# Mutating a Minibinder Against a YceI-like Protein

The surface covered by the binder was a largely hydrophobic patch of a lipid/polyisoprenoid-binding YceI-like domain-containing protein from Pseudomonadota. It brought together a pair of strands and their connecting turn, a short helix and neighboring loops. The 63-residue minibinder met it with two helices.

Target sequence: MRFWTALAATAALPLLGAAVPAGAITYHIDPAHAQVQAKVGFFGLGSKTARFPKLEGRVALSDRDAQAVTLDVQIDAQALEAGDSLTRSRLRGEDFFNVDHYRHVTFHGSSMTRTGPHSAQVAGTISARGVTRPATLMVEFSQPFAAMTGREPVHIAATTRIDRRDFGMTAYPLIVGRQVTIAIDADLMPSGV

Starting binder sequence: MKPISSLSPEEYRRFRRALRKVAKAYGNNRELLRELTREFHMYKNGEVPDEEIDEFLDRFLRE

Structure prediction before any mutation:
Amino acid sequence: MRFWTALAATAALPLLGAAVPAGAITYHIDPAHAQVQAKVGFFGLGSKTARFPKLEGRVALSDRDAQAVTLDVQIDAQALEAGDSLTRSRLRGEDFFNVDHYRHVTFHGSSMTRTGPHSAQVAGTISARGVTRPATLMVEFSQPFAAMTGREPVHIAATTRIDRRDFGMTAYPLIVGRQVTIAIDADLMPSGV
Amino acid sequence: MKPISSLSPEEYRRFRRALRKVAKAYGNNRELLRELTREFHMYKNGEVPDEEIDEFLDRFLRE
Repeated sequence: MRFWTALAATAALPLLGAAVPAGAITYHIDPAHAQVQAKVGFFGLGSKTARFPKLEGRVALSDRDAQAVTLDVQIDAQALEAGDSLTRSRLRGEDFFNVDHYRHVTFHGSSMTRTGPHSAQVAGTISARGVTRPATLMVEFSQPFAAMTGREPVHIAATTRIDRRDFGMTAYPLIVGRQVTIAIDADLMPSGV
Repeated sequence: MKPISSLSPEEYRRFRRALRKVAKAYGNNRELLRELTREFHMYKNGEVPDEEIDEFLDRFLRE
């Protein structure tokens, strides 16, 4: 008998990087209202987009340390979608995400600089195709930090840019752009811890 | 293998327009145009013989 427990799996994600600050305010990503898009330029046809509808993760903030954050996101790259079957096949294949060997793409954020009442830069790493590289997310929250007490849902919108070649995605160097824009949109639900 | 002419009319038109801009910017640099054309068709069709790429470019540059 099989039981869907995907939400329980998100609760098991470990805290990585810096120590969890005292007074932690914690959220988990609502898998039903979360997605990631990765967009890259494509010569002659505009751009190609990979959509990642299946992800999980958590966010921990501190009410005592404005720079303290733990942001862990795990993306199921095997579930990626694209605008057509050829693009989907290419993105899943060994020239790009190689999802049969590397099912997950992850982001781990461990420090932040608040850039406004609702916004921050989060420093961390992205792991894809077995390669880990530094990355910075530009993050917007639907509520100001002062209102984020861990008692109400919050929406997060984040963006970053990577060079796909840093992850071994070197195919089609002329028609597929190097810079990939990644956009994350998710509802954050109180975790109660 | 599929010949280059099997591209959809819209895809072919958009690709040729983009290729024309590159040709103007780089003085009809044949090697650059050839590599762009090869990558485009390899992405779409897998493999295209070099002779067919060269025939495409010969027609393209005459226009």

All structures and outcomes described here were computed, and none was measured in an experiment. Each candidate was made from the incumbent, the best design up to that point, and compared with it. Mutations always refer to the binder.

## 1. A18E and E35I

Combining A18E in helix 1 with E35I in helix 2 lowered predicted affinity, and the incumbent stayed. Binder A18 had rested against target F43, while E35 had only grazed target L174. The candidate could not be placed reliably on the target. A carboxylate beside an aromatic ring was a plausible cause, but the two mutations could not be separated.

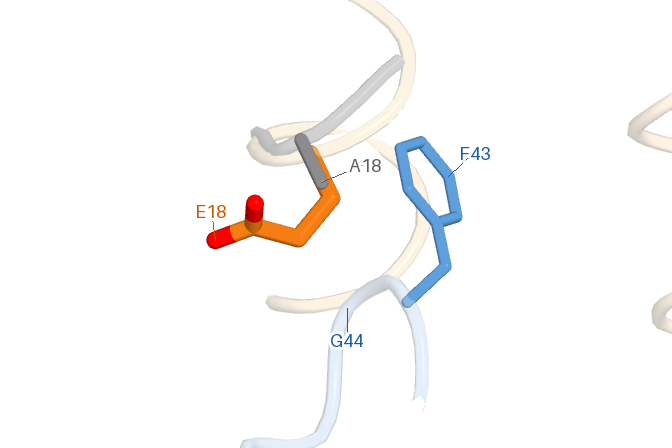
A18E near target F43 and G44, overlaid on the incumbent's pose, with the old side chain gray, the new one orange and target residues blue. In every panel, a dashed line is a polar contact in that particular model; a bond that most other predictions lack is treated as absent in the text.

## 2. E39D

Predicted affinity was far lower with E39D, which was discarded. Binder E39, in helix 2, had lain along the target loop of Y172, P173, L174 and I175, hydrogen bonding to the backbone of L174 and I175. No dependable binding arrangement emerged with aspartate. It kept the charge but was one methylene shorter, so reach probably mattered.

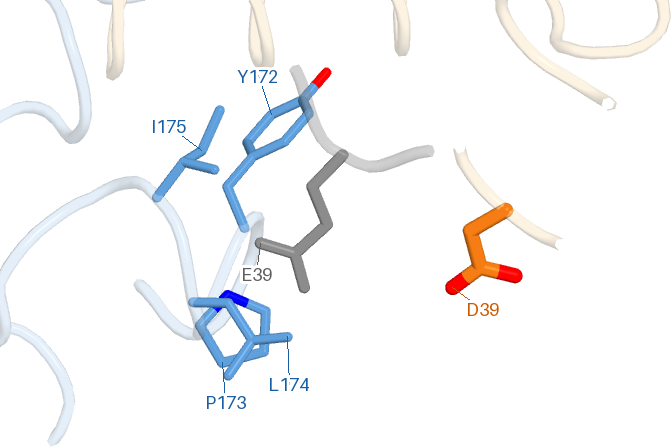
E39D overlaid on the incumbent's pose beside target Y172, P173, L174 and I175.

## 3. E11D and F40Y

E11D and F40Y together left predicted affinity about the same and were not retained. Binder E11, in helix 1, had touched target L45, and F40, in helix 2, had brushed target F42, F43, L45 and I175. Neither replacement held a consistent contact. The binder also sat differently, so the tie said little about what these positions tolerated in the original arrangement.

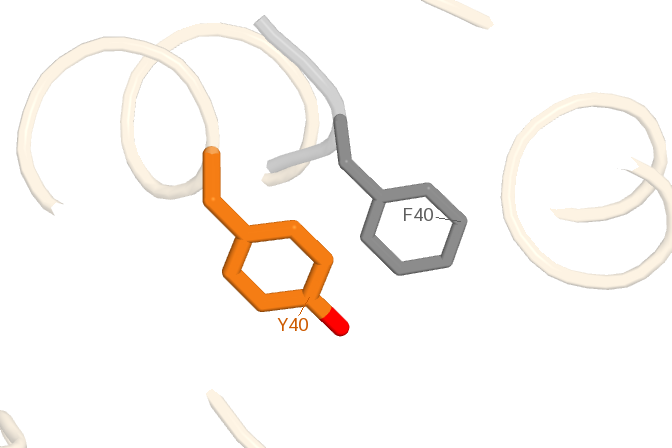
F40Y with the old binder overlaid on the new pose and no target residue near enough to draw.

## 4. M42L

The mutation M42L gave far lower predicted affinity and was dropped. Binder M42, in helix 2, had made only glancing contact with target R90 and Y172, yet the leucine candidate had no well-defined placement. Branched leucine may have fitted less easily than flexible methionine, but such light contacts did not explain so large a loss.

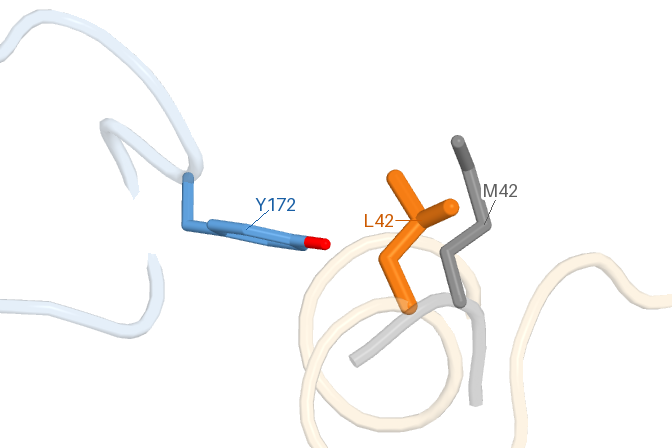
M42L overlaid on the incumbent's pose next to target Y172.

## 5. L36M and Y43F

With L36M and Y43F, both in helix 2, predicted affinity was essentially unchanged, and the incumbent remained. The binder adopted another pose, in which residue 36 still met target F43 but traded target L174 for I175. Binder Y43 had nestled among target F42, L86, R90, Y172 and I175, hydrogen bonding to T87 and, through its backbone, to R90. The phenylalanine instead lay against target L45. A similar outcome thus concealed a different interface.

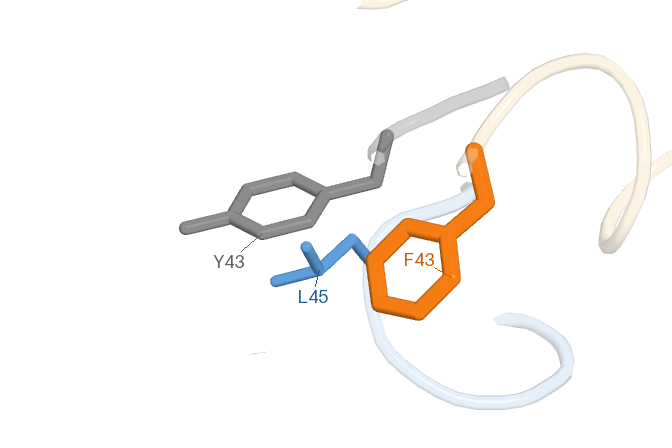
Y43F near target L45, with the old binder overlaid on the new pose.

## 6. E39Q

E39Q made predicted affinity far lower and was rejected. Glutamine matched the length of binder E39, which had bonded to the backbone of target L174 and I175, but the candidate's position on the target became uncertain. A neutral amide generally accepts hydrogen bonds less strongly than a carboxylate, which suggested that charge mattered as well as reach.

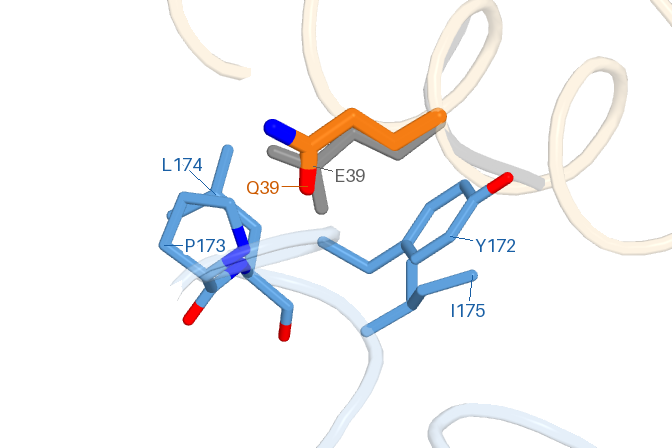
E39Q overlaid on the incumbent's pose along target Y172, P173, L174 and I175.

## 7. A18D

A18D alone led to far lower predicted affinity, so alanine stayed. The methyl group of binder A18 had offered target F43 a small nonpolar surface, and no credible complex emerged without it. Aspartate is costly to strip of water and also a poor helix former. Either property could have contributed.

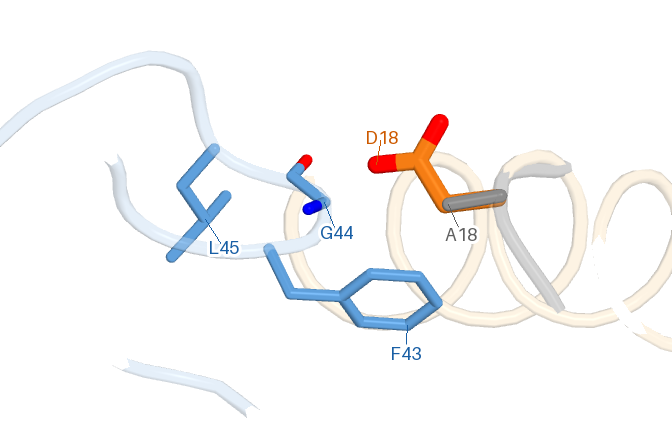
A18D overlaid on the incumbent's pose near target F43, G44 and L45.

## 8. E35R

Predicted affinity was higher with E35R, and this candidate became the incumbent. Where binder E35 had scarcely reached target L174, arginine lay against it. No salt bridge to the target appeared. The gain may instead have come from arginine's long aliphatic stem, which can cover a leucine while its charged tip stays in water.

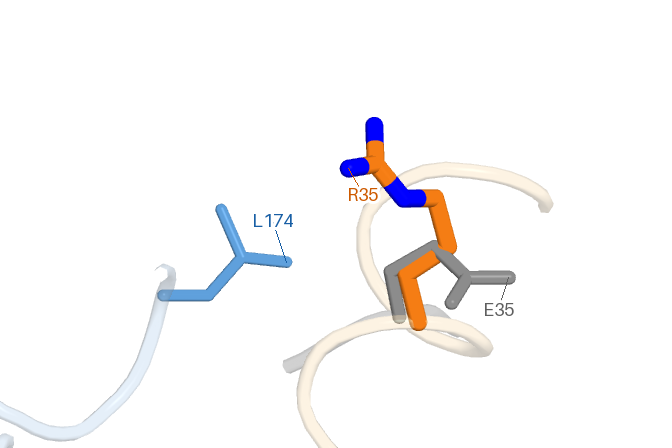
E35R beside target L174.

## 9. L36R

For L36R, predicted affinity was far lower, and the mutation was set aside. Binder L36 had bridged target F43 and L174, whereas the arginine candidate could not be positioned with any certainty. Unlike its neighbor at position 35, this arginine probably had to bring its charge in between hydrophobic side chains.

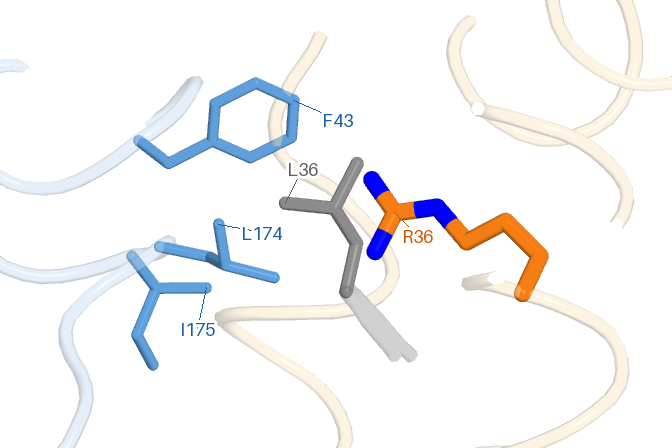
L36R overlaid on the incumbent's pose among target F43, L174 and I175.

## 10. A18N and E39D

Pairing A18N with E39D produced far lower predicted affinity, and neither was kept. Binder A18 had touched target F43 and E39 had gripped the target's 172–175 loop, but the candidate had no reliable placement. Since E39D alone had already caused a large loss, asparagine at position 18 could not be judged.

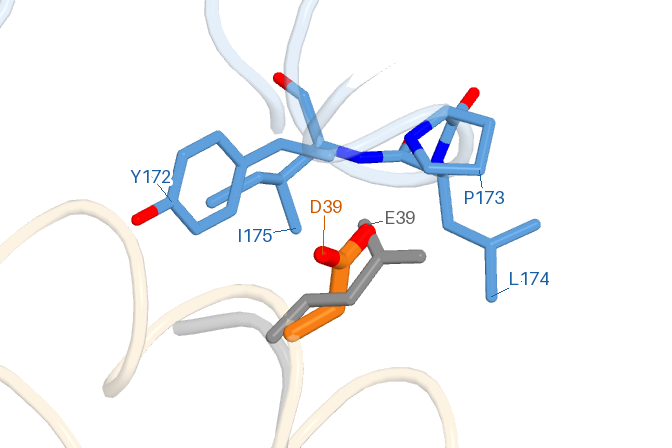
E39D from the double mutant, overlaid on the incumbent's pose by target Y172, P173, L174 and I175.

## 11. L36I

L36I raised predicted affinity and joined E35R in the incumbent. Isoleucine met the same target residues as leucine, F43 and L174. The new contacts arose elsewhere: binder L19 now reached target F43, and binder F40 settled against target I175. Moving the side chain's branch nearer the backbone may have let the surrounding hydrophobic residues fit more closely.

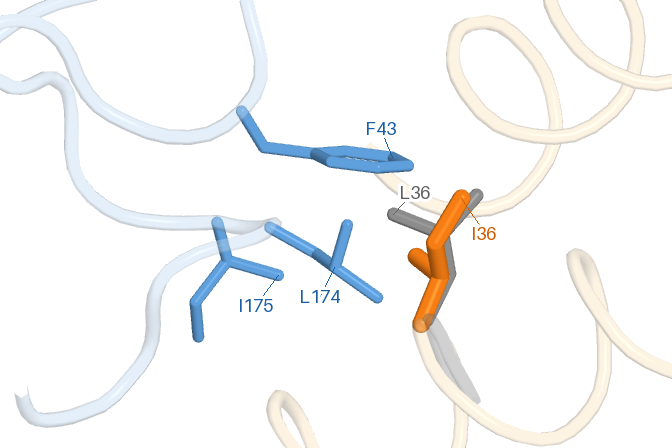
L36I with target F43, L174 and I175.

## 12. F15L

Far lower predicted affinity followed F15L in helix 1, so phenylalanine was retained. Leucine still touched target F43, as the ring had, but binder L19 lost target F43 and binder F40 lost target I175. The larger aromatic side chain had apparently supported the packing around it as well as making its own contact.

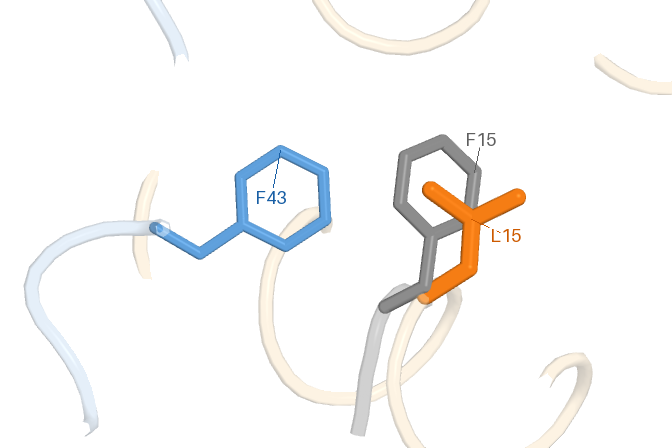
F15L against target F43.

## 13. F15W and Y43F

F15W with Y43F gave higher predicted affinity, and both mutations entered the incumbent. Binder W15 kept the contact with target F43, now through a broader ring. The binder's new F43 retained target F42, R90, Y172 and I175, along with its backbone hydrogen bond to R90. It gave up target L86 and the hydrogen bond to T87, but gained target F96.

Elsewhere, binder E11 made contact with target L45, and binder M42 with target Y172. Fuller aromatic packing may have outweighed the lost hydrogen bond, although neither mutation could be credited alone.

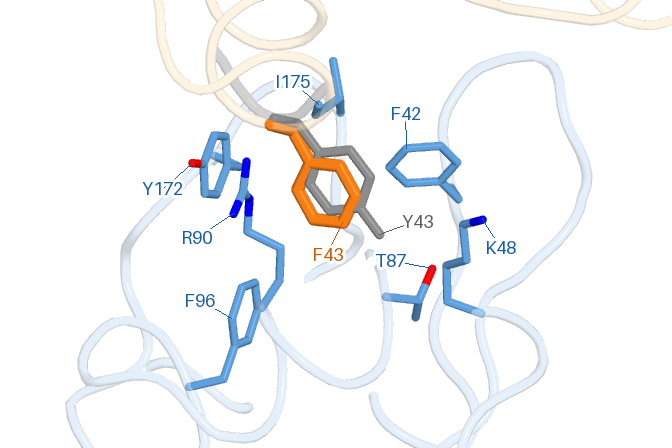
Y43F among target F42, K48, T87, R90, F96, Y172 and I175.

## 14. E39K

With E39K, predicted affinity was far lower, and the incumbent held. The binder's glutamate had hydrogen bonded to the backbone of target L174 and I175, while lysine yielded no trustworthy complex. An ammonium group cannot accept hydrogen bonds, so it was probably a poor partner for the loop's backbone NH groups.

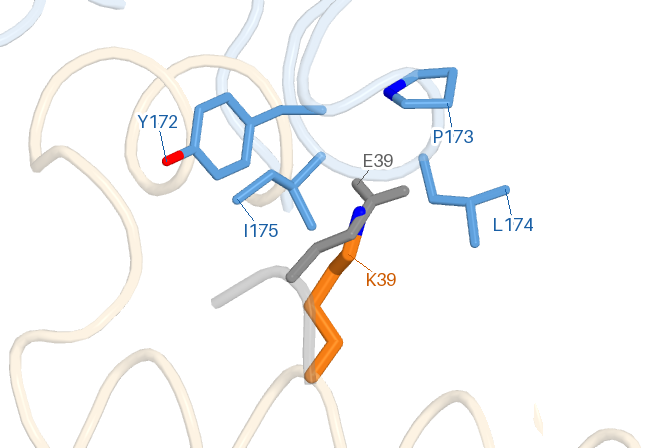
E39K overlaid on the incumbent's pose at target Y172, P173, L174 and I175.

## 15. E39D

On the current incumbent, E39D again gave far lower predicted affinity and was rejected. This time the complex was defined well enough to inspect. Aspartate kept target Y172 and I175 and the hydrogen bond to the L174 backbone. It lost the bond to I175 and the packing against P173 and L174, and binder M42 parted from target Y172. The shorter side chain seemed able to engage only part of the loop.

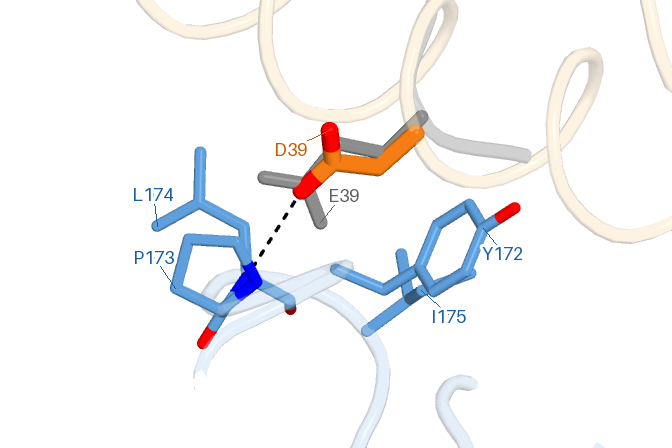
E39D alongside target Y172, P173, L174 and I175.

## 16. E39N

Predicted affinity was also far lower for E39N, so glutamate remained. The fit of binder E39 along the target's 172–175 loop gave way to an uncertain placement. Asparagine lacked both the length and the charge of glutamate, combining the likely shortcomings of aspartate and glutamine.

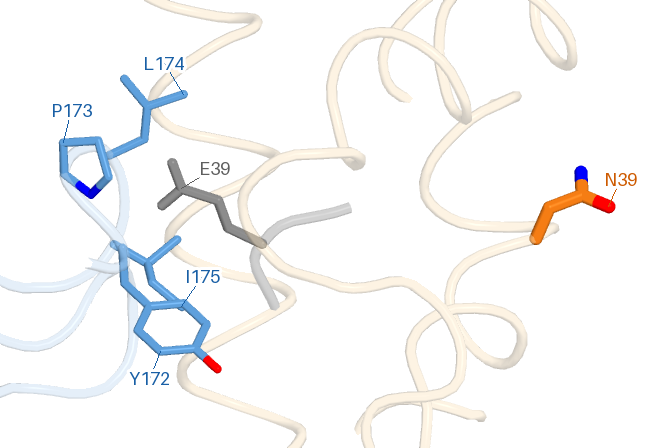
E39N overlaid on the incumbent's pose near target Y172, P173, L174 and I175.

## 17. E39Q and F43G

The double mutation E39Q and F43G resulted in far lower predicted affinity and was discarded. It neutralized the binder's loop-binding carboxylate and removed the ring that had sat among target F42, R90, F96, Y172 and I175. No convincing arrangement was found. Glycine probably left a cavity and loosened helix 2, but E39Q had been damaging by itself, so glycine's share was unknown.

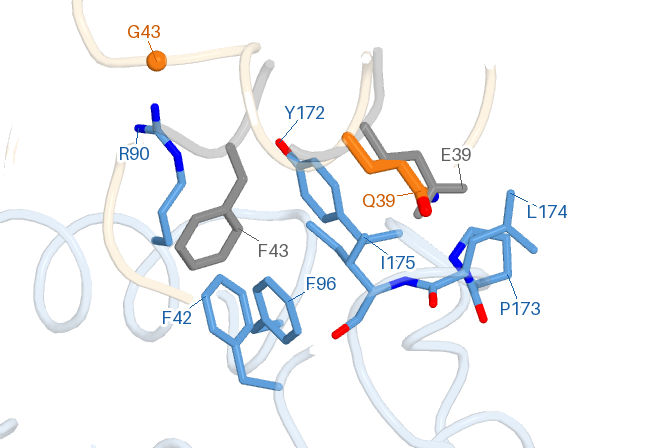
F43G and E39Q overlaid on the incumbent's pose with target F42, R90, F96, Y172, P173, L174 and I175.

## 18. L19M and F40W

L19M together with F40W left predicted affinity far lower, and the incumbent was unchanged. Binder M19, in helix 1, touched target F43 as leucine had. Binder F40 had lain against target F42, L45 and I175, but tryptophan only skimmed I175. Binder M42 also lost target Y172, and binder F43 lost target F96. The bulkier ring may have displaced helix 2, although methionine could have contributed.

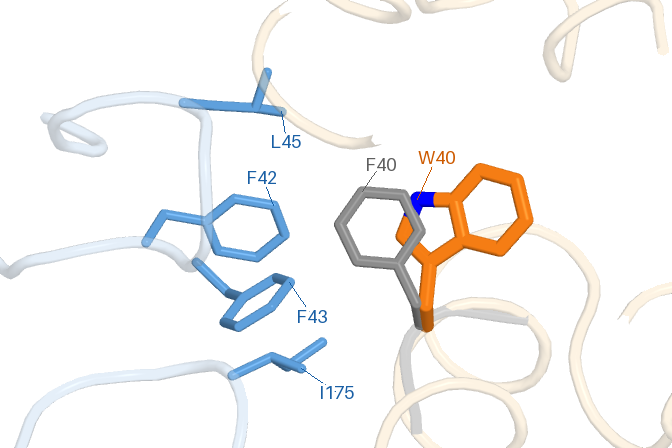
F40W near target F42, F43, L45 and I175.

## The resulting design

The best design was candidate 13, carrying F15W, E35R, L36I and Y43F. Its predicted affinity was far higher than that of the starting binder, and its interface was modelled with confidence.

Final binder sequence: MKPISSLSPEEYRRWRRALRKVAKAYGNNRELLRRITREFHMFKNGEVPDEEIDEFLDRFLRE

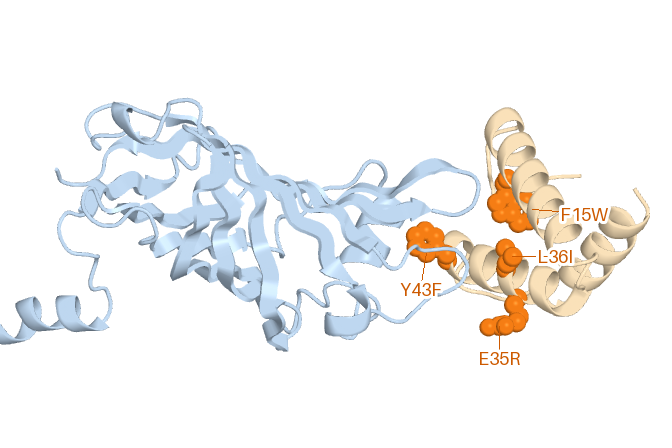
The final complex, with the target pale blue, the binder pale orange and side chains that differ from the start as orange spheres.

## What the predictions favored

The clearest preference was for glutamate at binder position 39, hydrogen bonded to the backbone of target L174 and I175. Shorter, neutral and positive replacements all gave far lower predicted affinity.

Around target F43, the predictions favored a nonpolar cradle of binder W15, A18, L19, V22 and I36. Position 15 suited a large aromatic ring, position 18 alanine over aspartate, and position 36 isoleucine over leucine. Beside this cradle, arginine at binder position 35 usefully covered target L174.

Further along helix 2, phenylalanine at binder position 40 met target F42, L45 and I175, and another at position 43 lay among target F42, R90, F96, Y172 and I175. Both choices rested on paired mutations and were less certain. Methionine was preferred to leucine at binder position 42, next to target R90 and Y172.

The changes to avoid were replacing binder E39, putting charge into the cradle, shrinking position 15 and, more tentatively, enlarging position 40 to tryptophan. Overall, the predictions favored closely fitted hydrophobic side chains around a precisely placed carboxylate.